# A nanobody against a bacterial 5'-nucleotidase

The starting design is a nanobody that lays its CDR3 loop along a strand of its target, a bacterial 5'-nucleotidase.

Target sequence: MPIDFTNTLVVGISSRALFDLEEENKIFEEQGVVAFREFQKQHETTILKKGTGFHIVKALLNLNKFAIDDKRLVEVIVMSKNSPETGLRVLNSIIQYELDITRSAFTGGEPLYDYIDAFSVDLFLSKDEEDVQKVIDSNSASAAFNL

Starting nanobody: QVQLQESGGGLVQAGGSLRLSCAASGNTDSIFMVGWYRQAPGKERELVASINNDDRTKYADSVKGRFTISRDNAKNTVYLQMNSLKPEDTAVYYCAALALFRLGPRRRPFLMDLYWGQGTQVTVSS

Computed backbone of the complex, before any changes:
């Protein structure tokens, strides 16, 4: 069932932009995917540090204080290449920081730019310069910014 | 869609017990984890206990040995049994469920959606 996003700004933000995942990425690079998944499972409830996009997302979400009739002005969707079981830390961190984000989308390893239309993203925020450039080149979002 | 309905909160004296219930309805087969969170005035929200679809549980250090999370799959209900209650357990308790959805037929991406109950007040008096 399609969600009515009329008059709602849909912001897609990569998990690496929202949170600081440097330690976790180092484990992946040095020890591989099996060690990485086990580390994330063991640290499922350990809260991630704030990333470069954290404060702008929080500020955008605060605009919903002006919403009328429970119709949101801003919707934020976290977009991640990781599998759902490795994404639980991201969701737990969203909860702990009390970010008003309920939806996360996981591509299963595919580039994020391929899924902008599928998630109805208007504004795309990412630390991945290639993803941002591809979104711009494809005209799939109204705007995209490298963070 | 998933809907969560909480019950079982109230006023209790220190040392007493309460049992919170979180009844899930709608597309409950999509749920893979349910958790209880609490928030006291002026404090950050914290995880109290969680249970996944394999019945593996996790507890905050502050409640270990006193609280038990359990699940009744026939009723699609998750319980939080709270024993030896202390005044510092006073908070609004929220049930949250994580659901996983595949996008359309044969699409690879997944959505993970977070659903919240409305919260139930637990007040523990001295």
């Amino acid at each position: 069932m399609p969600i009515d996003f009329t008059n709602t700004l849909v912001v897609g933000i990569s998990s690496r932009a929202l949170f600081d995942l440097e330690e976790e990425n180092k484990i992946f690079e040095e020890q591989g995917v099996v060690a990485f998944r086990e580390f994330q499972k063991q640290h499922e409830t350990t809260i991630l540090k704030k990333g470069t996009g954290f404060h702008i997302v929080k500020a955008l979400l605060n605009l919903n204080k002006f919403a009328i009739d429970d119709k949101r002005l801003v919707e934020v969707i976290v977009m991640s290449k990781n599998s759902p079981e490795t994404g639980l830390r991201v969701l737990n961190s969203i909860i702990q920081y009390e970010l008003d984000i309920t939806r996360s989308a996981f591509t299963g390893g595919e580039p994020l730019y391929d899924y902008i239309d599928a998630f109805s993203v208007d504004l795309f925020l990412s630390k991945d310069e290639e993803d941002v450039q591809k979104v711009i080149d494809s005209n799939s979002a109204s705007a995209a910014f490298n963070l | 869609q998933v809907q969560l309905q909480e019950s079982g909160g109230g006023l209790v004296q220190a040392g007493g017990s309460l049992r919170l219930s979180c009844a899930a309805s709608g597309n409950t087969d999509s749920i893979f984890m349910v958790g209880w969170y609490r928030q006291a005035p002026g404090k950050e929200r914290e995880l109290v206990a969680s249970i996944n679809n394999d019945d593996r549980t996790k507890y905050a250090d502050s409640v270990k040995g006193r609280f038990t999370i359990s699940r009744d799959n026939a009723k699609n209900t998750v319980y939080l049994q709270m024993n030896s209650l202390k005044p510092e357990d006073t908070a609004v308790y929220y049930c949250a469920a994580l659901a996983l959805f595949r996008l359309g037929p044969r699409r690879r991406p997944f959505l993970m959606d977070l659903y919240w109950g409305q919260g139930t007040q637990v007040t523990v008096s001295s």

Numbering runs sequentially along each chain and follows no antibody scheme. All structures here are computed, and each effect on binding reflects how a prediction model judges the interface rather than any measurement.

Binder F110, M112 and L114 form backbone hydrogen bonds with target F106, S104 and T102, respectively. Their side chains, with binder F32, Y37, L98 and W116, cover a helical face comprising target P84, L88, L91 and I95. Binder L103, P109 and L111 lie against a patch containing target Y115 and F119, and binder D113 forms a salt bridge with target R103. Polar contacts from the framework and CDR2 reach target E44, Q96 and E98.

Every substitution is in the binder, and each mutant is built on and compared with the incumbent, the best design so far.

## CDR3 around target Y115 and E110

P109A on the target: a probable improvement. Proline packs against target Y115, whereas alanine touches both Y115 and T107, and neighbouring binder R108 now rests on target E110. Removing the proline ring may let the backbone settle closer to the target. This mutant becomes the incumbent.

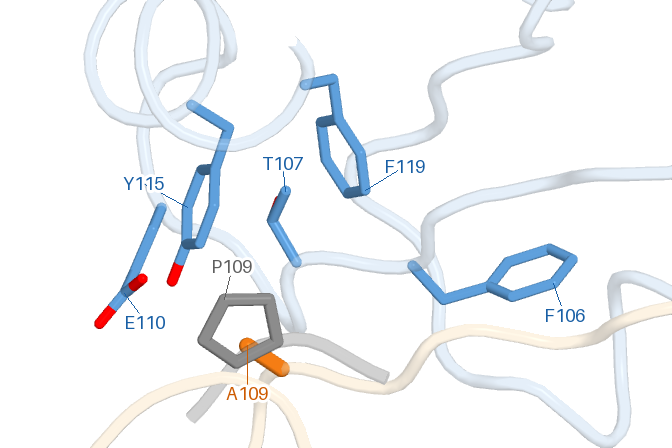
P109A beside target T107, E110 and Y115, with the old side chain gray, the new one orange and target residues blue. Throughout, dashed lines are the polar contacts of just the one model drawn; some don't hold up in repeat predictions, and the text doesn't count them.

The predicted effect of L103I on target engagement is negligible. Isoleucine covers target Y115 and F119 as leucine does, although binder R108 stops packing on target E110. The aromatic patch seems to accept either branching pattern. The incumbent stays.

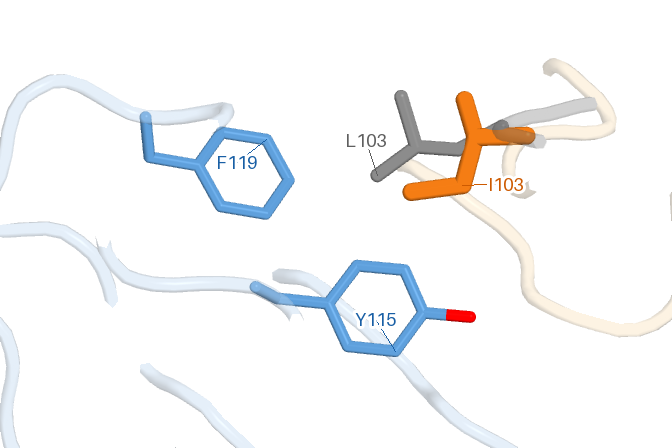
L103I with target Y115 and F119.

With F110Y, computed binding comes out about equal to the incumbent's. Either ring lies on target P84, and the backbone bond to target F106 survives. Elsewhere, binder R108 loses its salt bridge to target E110, and binder R56 approaches the like-charged target K41. The added hydroxyl offers no evident benefit and is not kept.

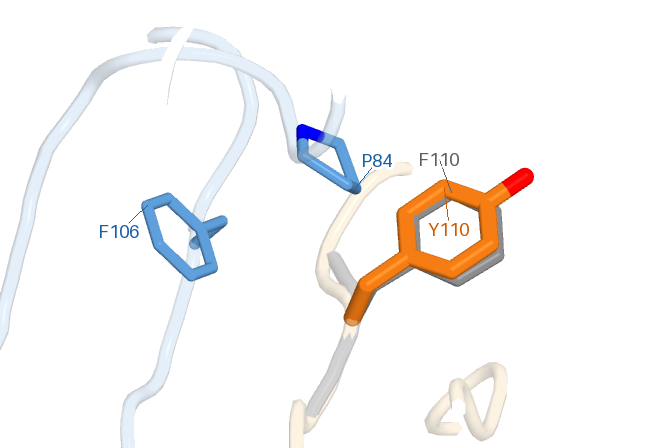
F110Y with target P84 and F106.

Once L98N/R108H/L114V is introduced, the predicted interaction weakens sharply. The mutant cannot be placed reliably, so only the old contacts are informative: binder L98 on target L91, R108 paired with target E110, and L114 on target I95 and T102. A polar asparagine and a shorter valine could both leave hydrophobic surface poorly covered, but no single substitution can be blamed. All are discarded.

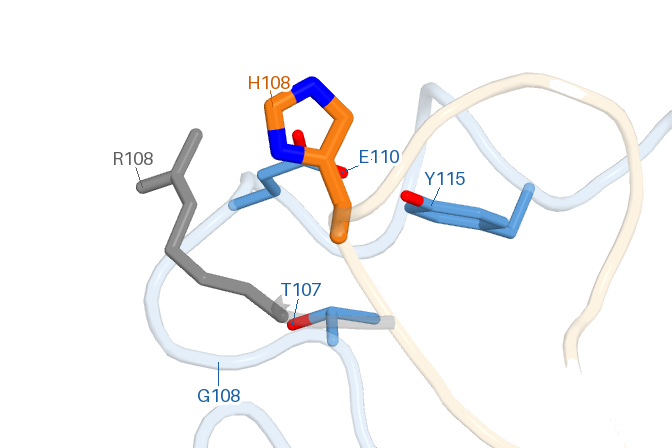
R108H, with the mutant laid onto the earlier design's pose, near target T107, G108, E110 and Y115.

R108S on the target: probably a wash. Serine replaces arginine's salt bridge to target E110 with hydrogen bonds to that residue and to the backbone of target T107, while binder R45 loses a backbone bond to target E98. A positive charge therefore looks dispensable at this position. The incumbent keeps its arginine.

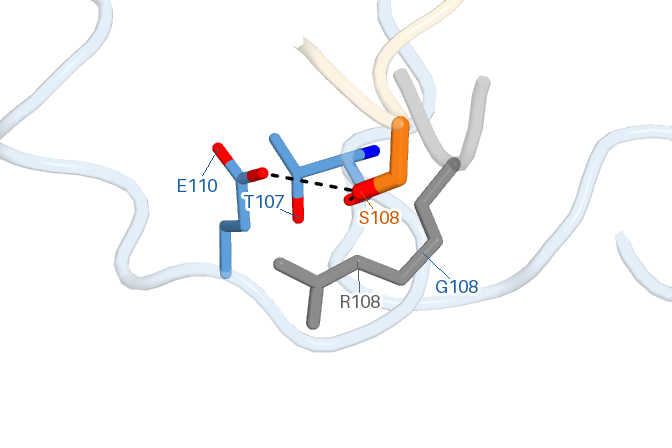
R108S with target T107, G108 and E110.

A109G leaves modelled target engagement comparable to the incumbent's. Alanine packs on target T107 and Y115, while glycine only grazes them and their neighbours. Binder R107 gains a salt bridge to target E110, which may offset the lost packing. Alanine stays, though its methyl group does not appear essential.

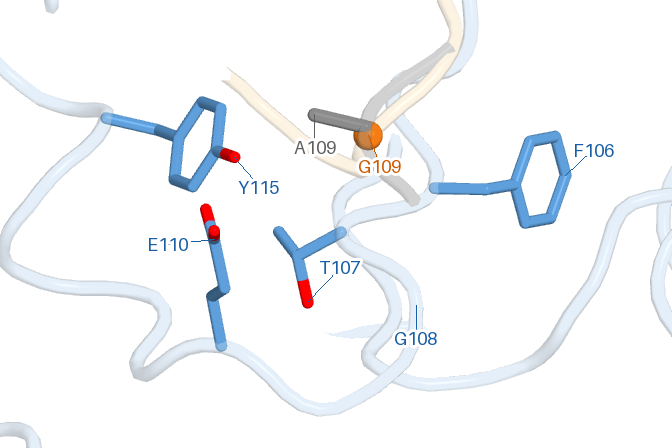
A109G with target F106, T107, G108 and Y115.

## CDR3 along the target strand

With D113L, predicted binding comes out far weaker than the incumbent's. Leucine can lie against target R103 but cannot replace aspartate's salt bridge. Binder L111 also loses contact with that arginine, and binder E44 loses its hydrogen bond to target Q96. Since this is a lone substitution, it is good evidence that the position favors a negative charge facing the arginine. Aspartate is retained.

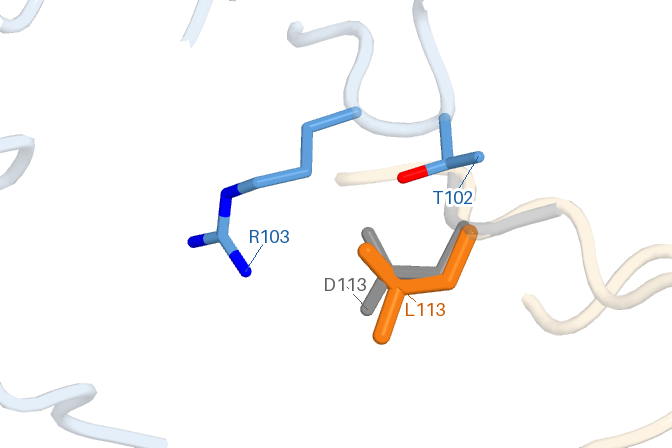
D113L with target T102 and R103.

Once L103I/R108P/F110W is introduced, the computed interaction strengthens. Binder I103 keeps target F119 but leaves Y115, P108 rests on target E110 without a salt bridge, and W110 preserves the contacts with target P84 and F106. Binder R107 now pairs with target E110 and hydrogen-bonds to target Y115, while binder R45 loses its backbone bond to target E98.

Proline may stiffen the loop, and tryptophan offers a broader ring. L103I alone makes little difference, but the gain cannot be apportioned. All three substitutions enter the incumbent.

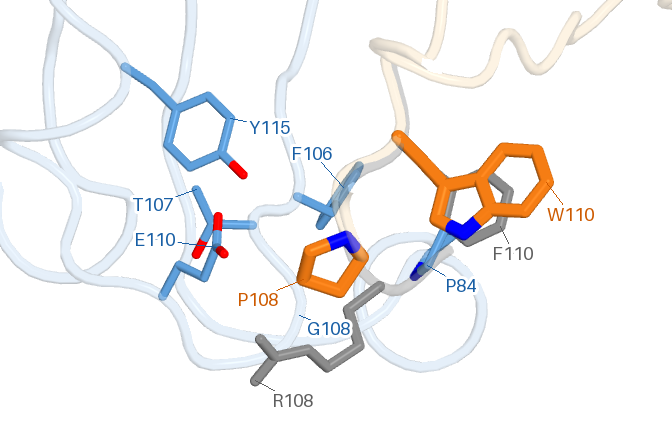
F110W and R108P with target P84, F106, T107 and E110.

L111M/D113Y/L114F on the target: a probable severe impairment. No dependable bound arrangement emerges. In the incumbent, binder L111 covers target R103 and F119, D113 pairs with that arginine, and L114 sits on target I95 and T102. Losing the acid is a plausible cause, given D113L, but the new aromatic rings could also crowd the paired strands. None of these substitutions is kept.

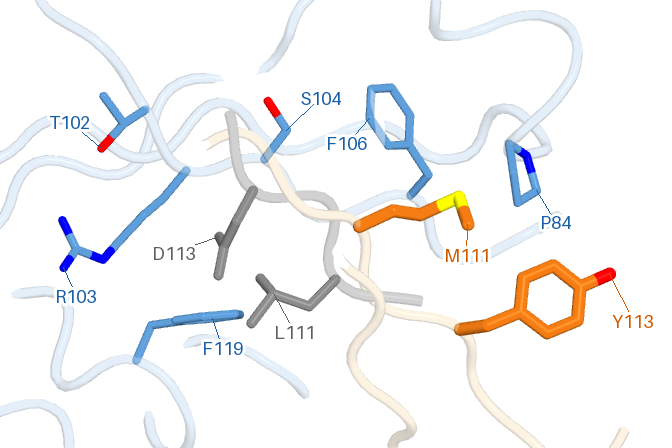
L111M and D113Y with target T102, R103, S104 and F119.

The predicted effect of A109M/W110F/L111I is to reduce target engagement. Methionine extends alanine's contacts to target F119, isoleucine extends leucine's to target A105, and phenylalanine keeps tryptophan's partners. Binder R107, however, loses its hydrogen bond to target Y115. Touching more residues need not mean fitting better: bulk at 109, the smaller ring at 110 or the branching at 111 could each be responsible. The incumbent stands.

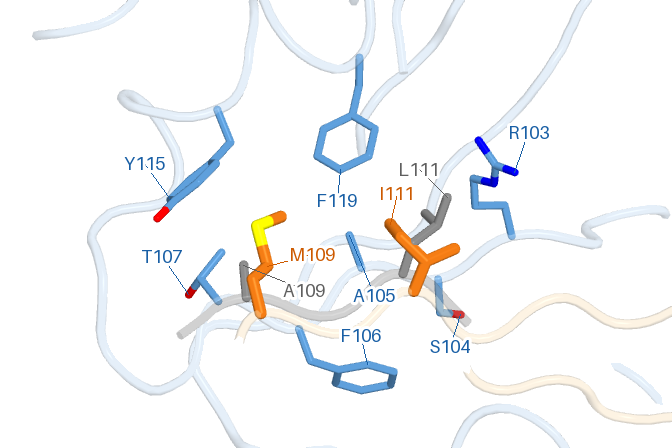
A109M and L111I with target R103, A105, T107, Y115 and F119.

## The helical face and nearby loops

With F32Y, modelled binding comes out about the same. This CDR1 residue packs on target L88 with or without the hydroxyl, which finds no partner of its own. The substitution is not adopted.

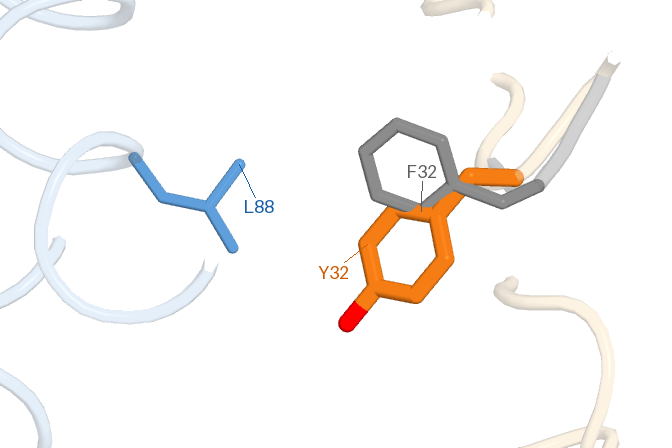
F32Y with target L88.

Once F32K/L98I/D113E is introduced, the interaction is predicted to strengthen. Lysine gives up the ring's contact with target L88, but binder I98 now spans both L88 and L91, where leucine reaches only L91. Glutamate lies against target R103, retaining the negative charge although a salt bridge is no longer seen. Framework R45 gains hydrogen bonds involving target I95, Q96 and E98.

Isoleucine may be taking over the coverage of the helix from CDR1, though these substitutions are not tested separately. The mutant becomes the incumbent.

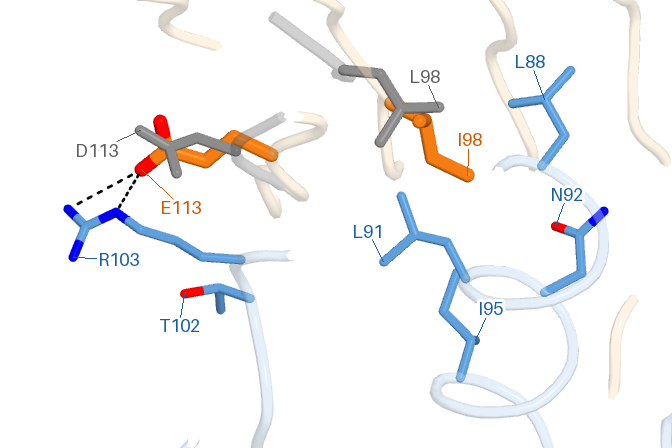
L98I and D113E with target L88, L91, I95 and R103.

N53D on the target: a probable improvement. Neither asparagine nor aspartate at this CDR2 position makes a lasting contact with the target, so the contacts do not explain the gain. An effect on loop shape or overall charge is possible. The aspartate is carried forward.

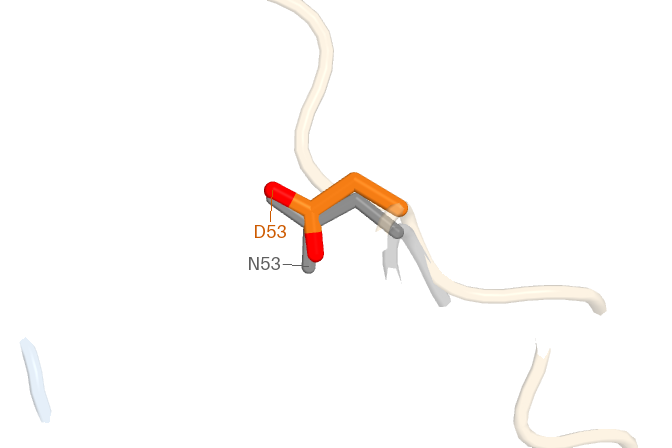
N53D, with no target residue close enough to be drawn.

K32Y/F101T/M112L reduces computed target engagement relative to the incumbent. Tyrosine restores a contact with target L88, and position 101 has no stable partner before or after. Leucine at 112 keeps target L91, F106 and the backbone bond to S104, but loses methionine's reach to G87 and L88. Binder R45 also trades bonds to target I95 and E98 for packing on I95, while binder E44 regains target Q96.

Methionine's long, flexible chain may suit the space between helix and strand better, but the other substitutions could contribute. The mutant is set aside.

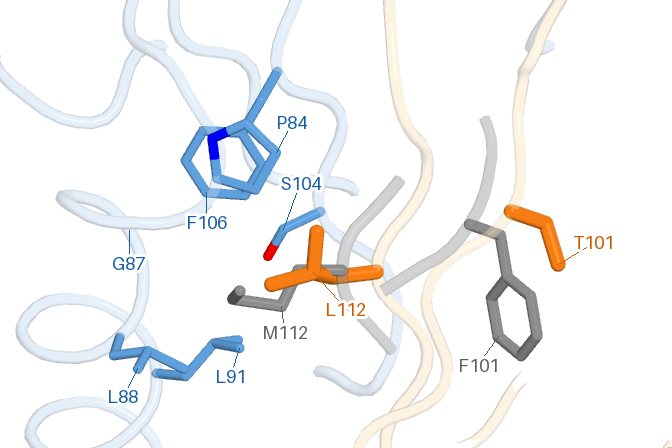
M112L and F101T with target G87, L88, L91, S104 and F106.

## CDR3 around target P84 and the aromatic patch

With L100K, predicted binding is about equal to the incumbent's. Lysine lies on target P84 as leucine does, and binder M112 also gains contact there. Presumably lysine's hydrocarbon stem supplies the packing while its charge stays in solvent. Leucine remains.

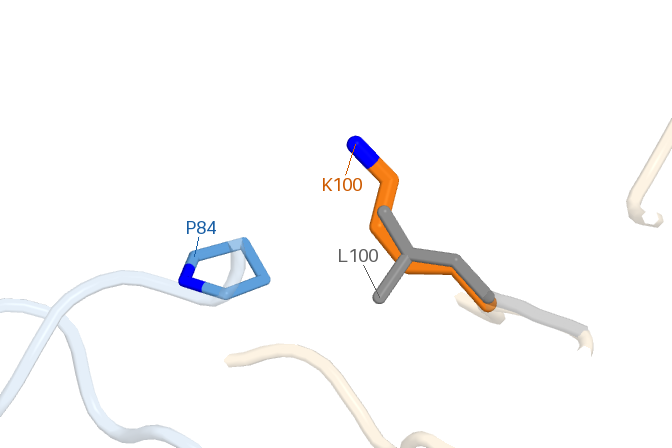
L100K with target P84.

Once L111D is introduced, the modelled interaction weakens. Leucine packs on target R103 and F119, whereas aspartate forms a salt bridge with R103 while still lying against F119. Binder E113 also pairs with the arginine, and binder M112 gains target P84. The likely cost is stripping water from a carboxylate next to an aromatic ring, which the new salt bridges apparently fail to repay. The incumbent keeps leucine.

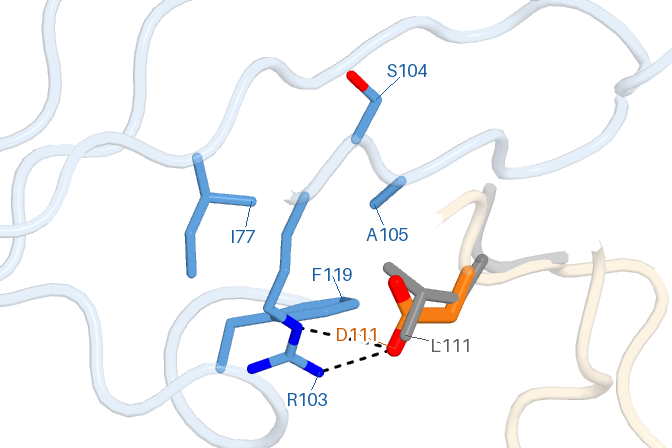
L111D with target I77, R103, A105 and F119.

G104I on the target: probably no net change. Glycine has no persistent contact, and isoleucine reaches target Y115, but binder R107 stops packing on that same ring. Binder M112 again picks up target P84. One partner for the tyrosine seems simply to replace another, and glycine is retained.

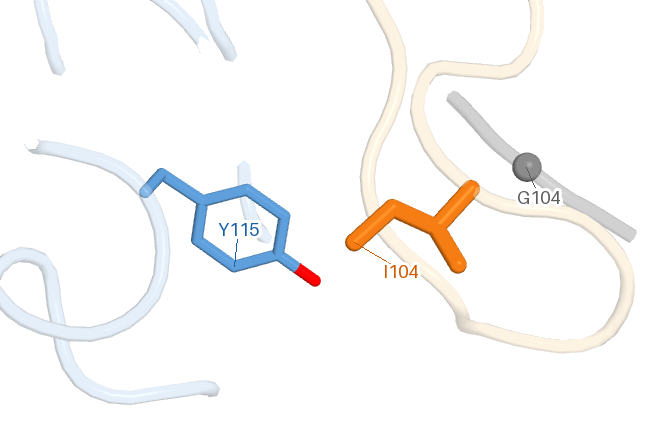
G104I with target Y115.

## The whole interface

The best design overall carries F32K/N53D/L98I/L103I/R108P/P109A/F110W/D113E. Its predicted binding is far better than the starting design's, and its interface is modelled with confidence.

Final nanobody: QVQLQESGGGLVQAGGSLRLSCAASGNTDSIKMVGWYRQAPGKERELVASINDDDRTKYADSVKGRFTISRDNAKNTVYLQMNSLKPEDTAVYYCAAIALFRIGPRRPAWLMELYWGQGTQVTVSS

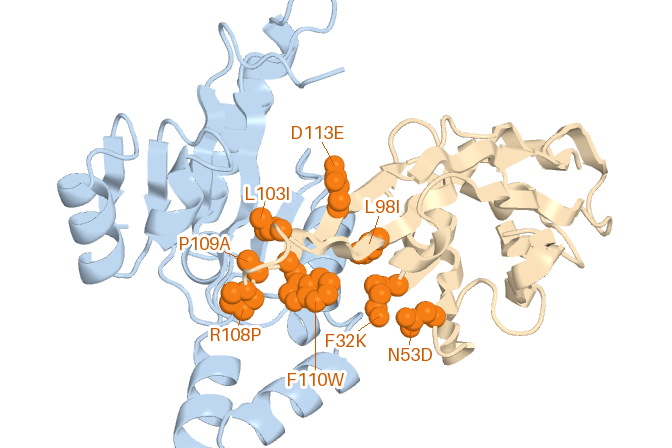
The final complex, with the target pale blue, the binder pale orange and side chains that differ from the start shown as orange spheres.

The predictions favor a CDR3 that pairs its backbone with target T102, S104 and F106 and covers the adjacent helix with nonpolar side chains. In the best design, these are an aromatic ring at binder 110 on target P84, methionine at 112 and isoleucine at 98 on target L88 and L91, and leucine at 114 on target I95. Framework Y37 and W116 also cover I95, while binder Q39 and R45 hold target E98, although these framework positions are untested.

Along the strand and aromatic patch, the predictions favor an acid at binder 113 facing target R103, aliphatic side chains at 103 and 111 against target F119, and a small residue at 109 beside target T107 and Y115. Aspartate at binder 53 is also favored, for reasons that remain unclear, while positions 32, 100, 104 and 108 appear more tolerant.

The clearest things to avoid are replacing the acid at 113 with a hydrophobic residue and putting an acid at 111. A polar residue at 98, bulk at 109 and replacements at 112 or 114 also warrant caution, though they are predicted to do harm only as parts of combined mutants and are never tested alone.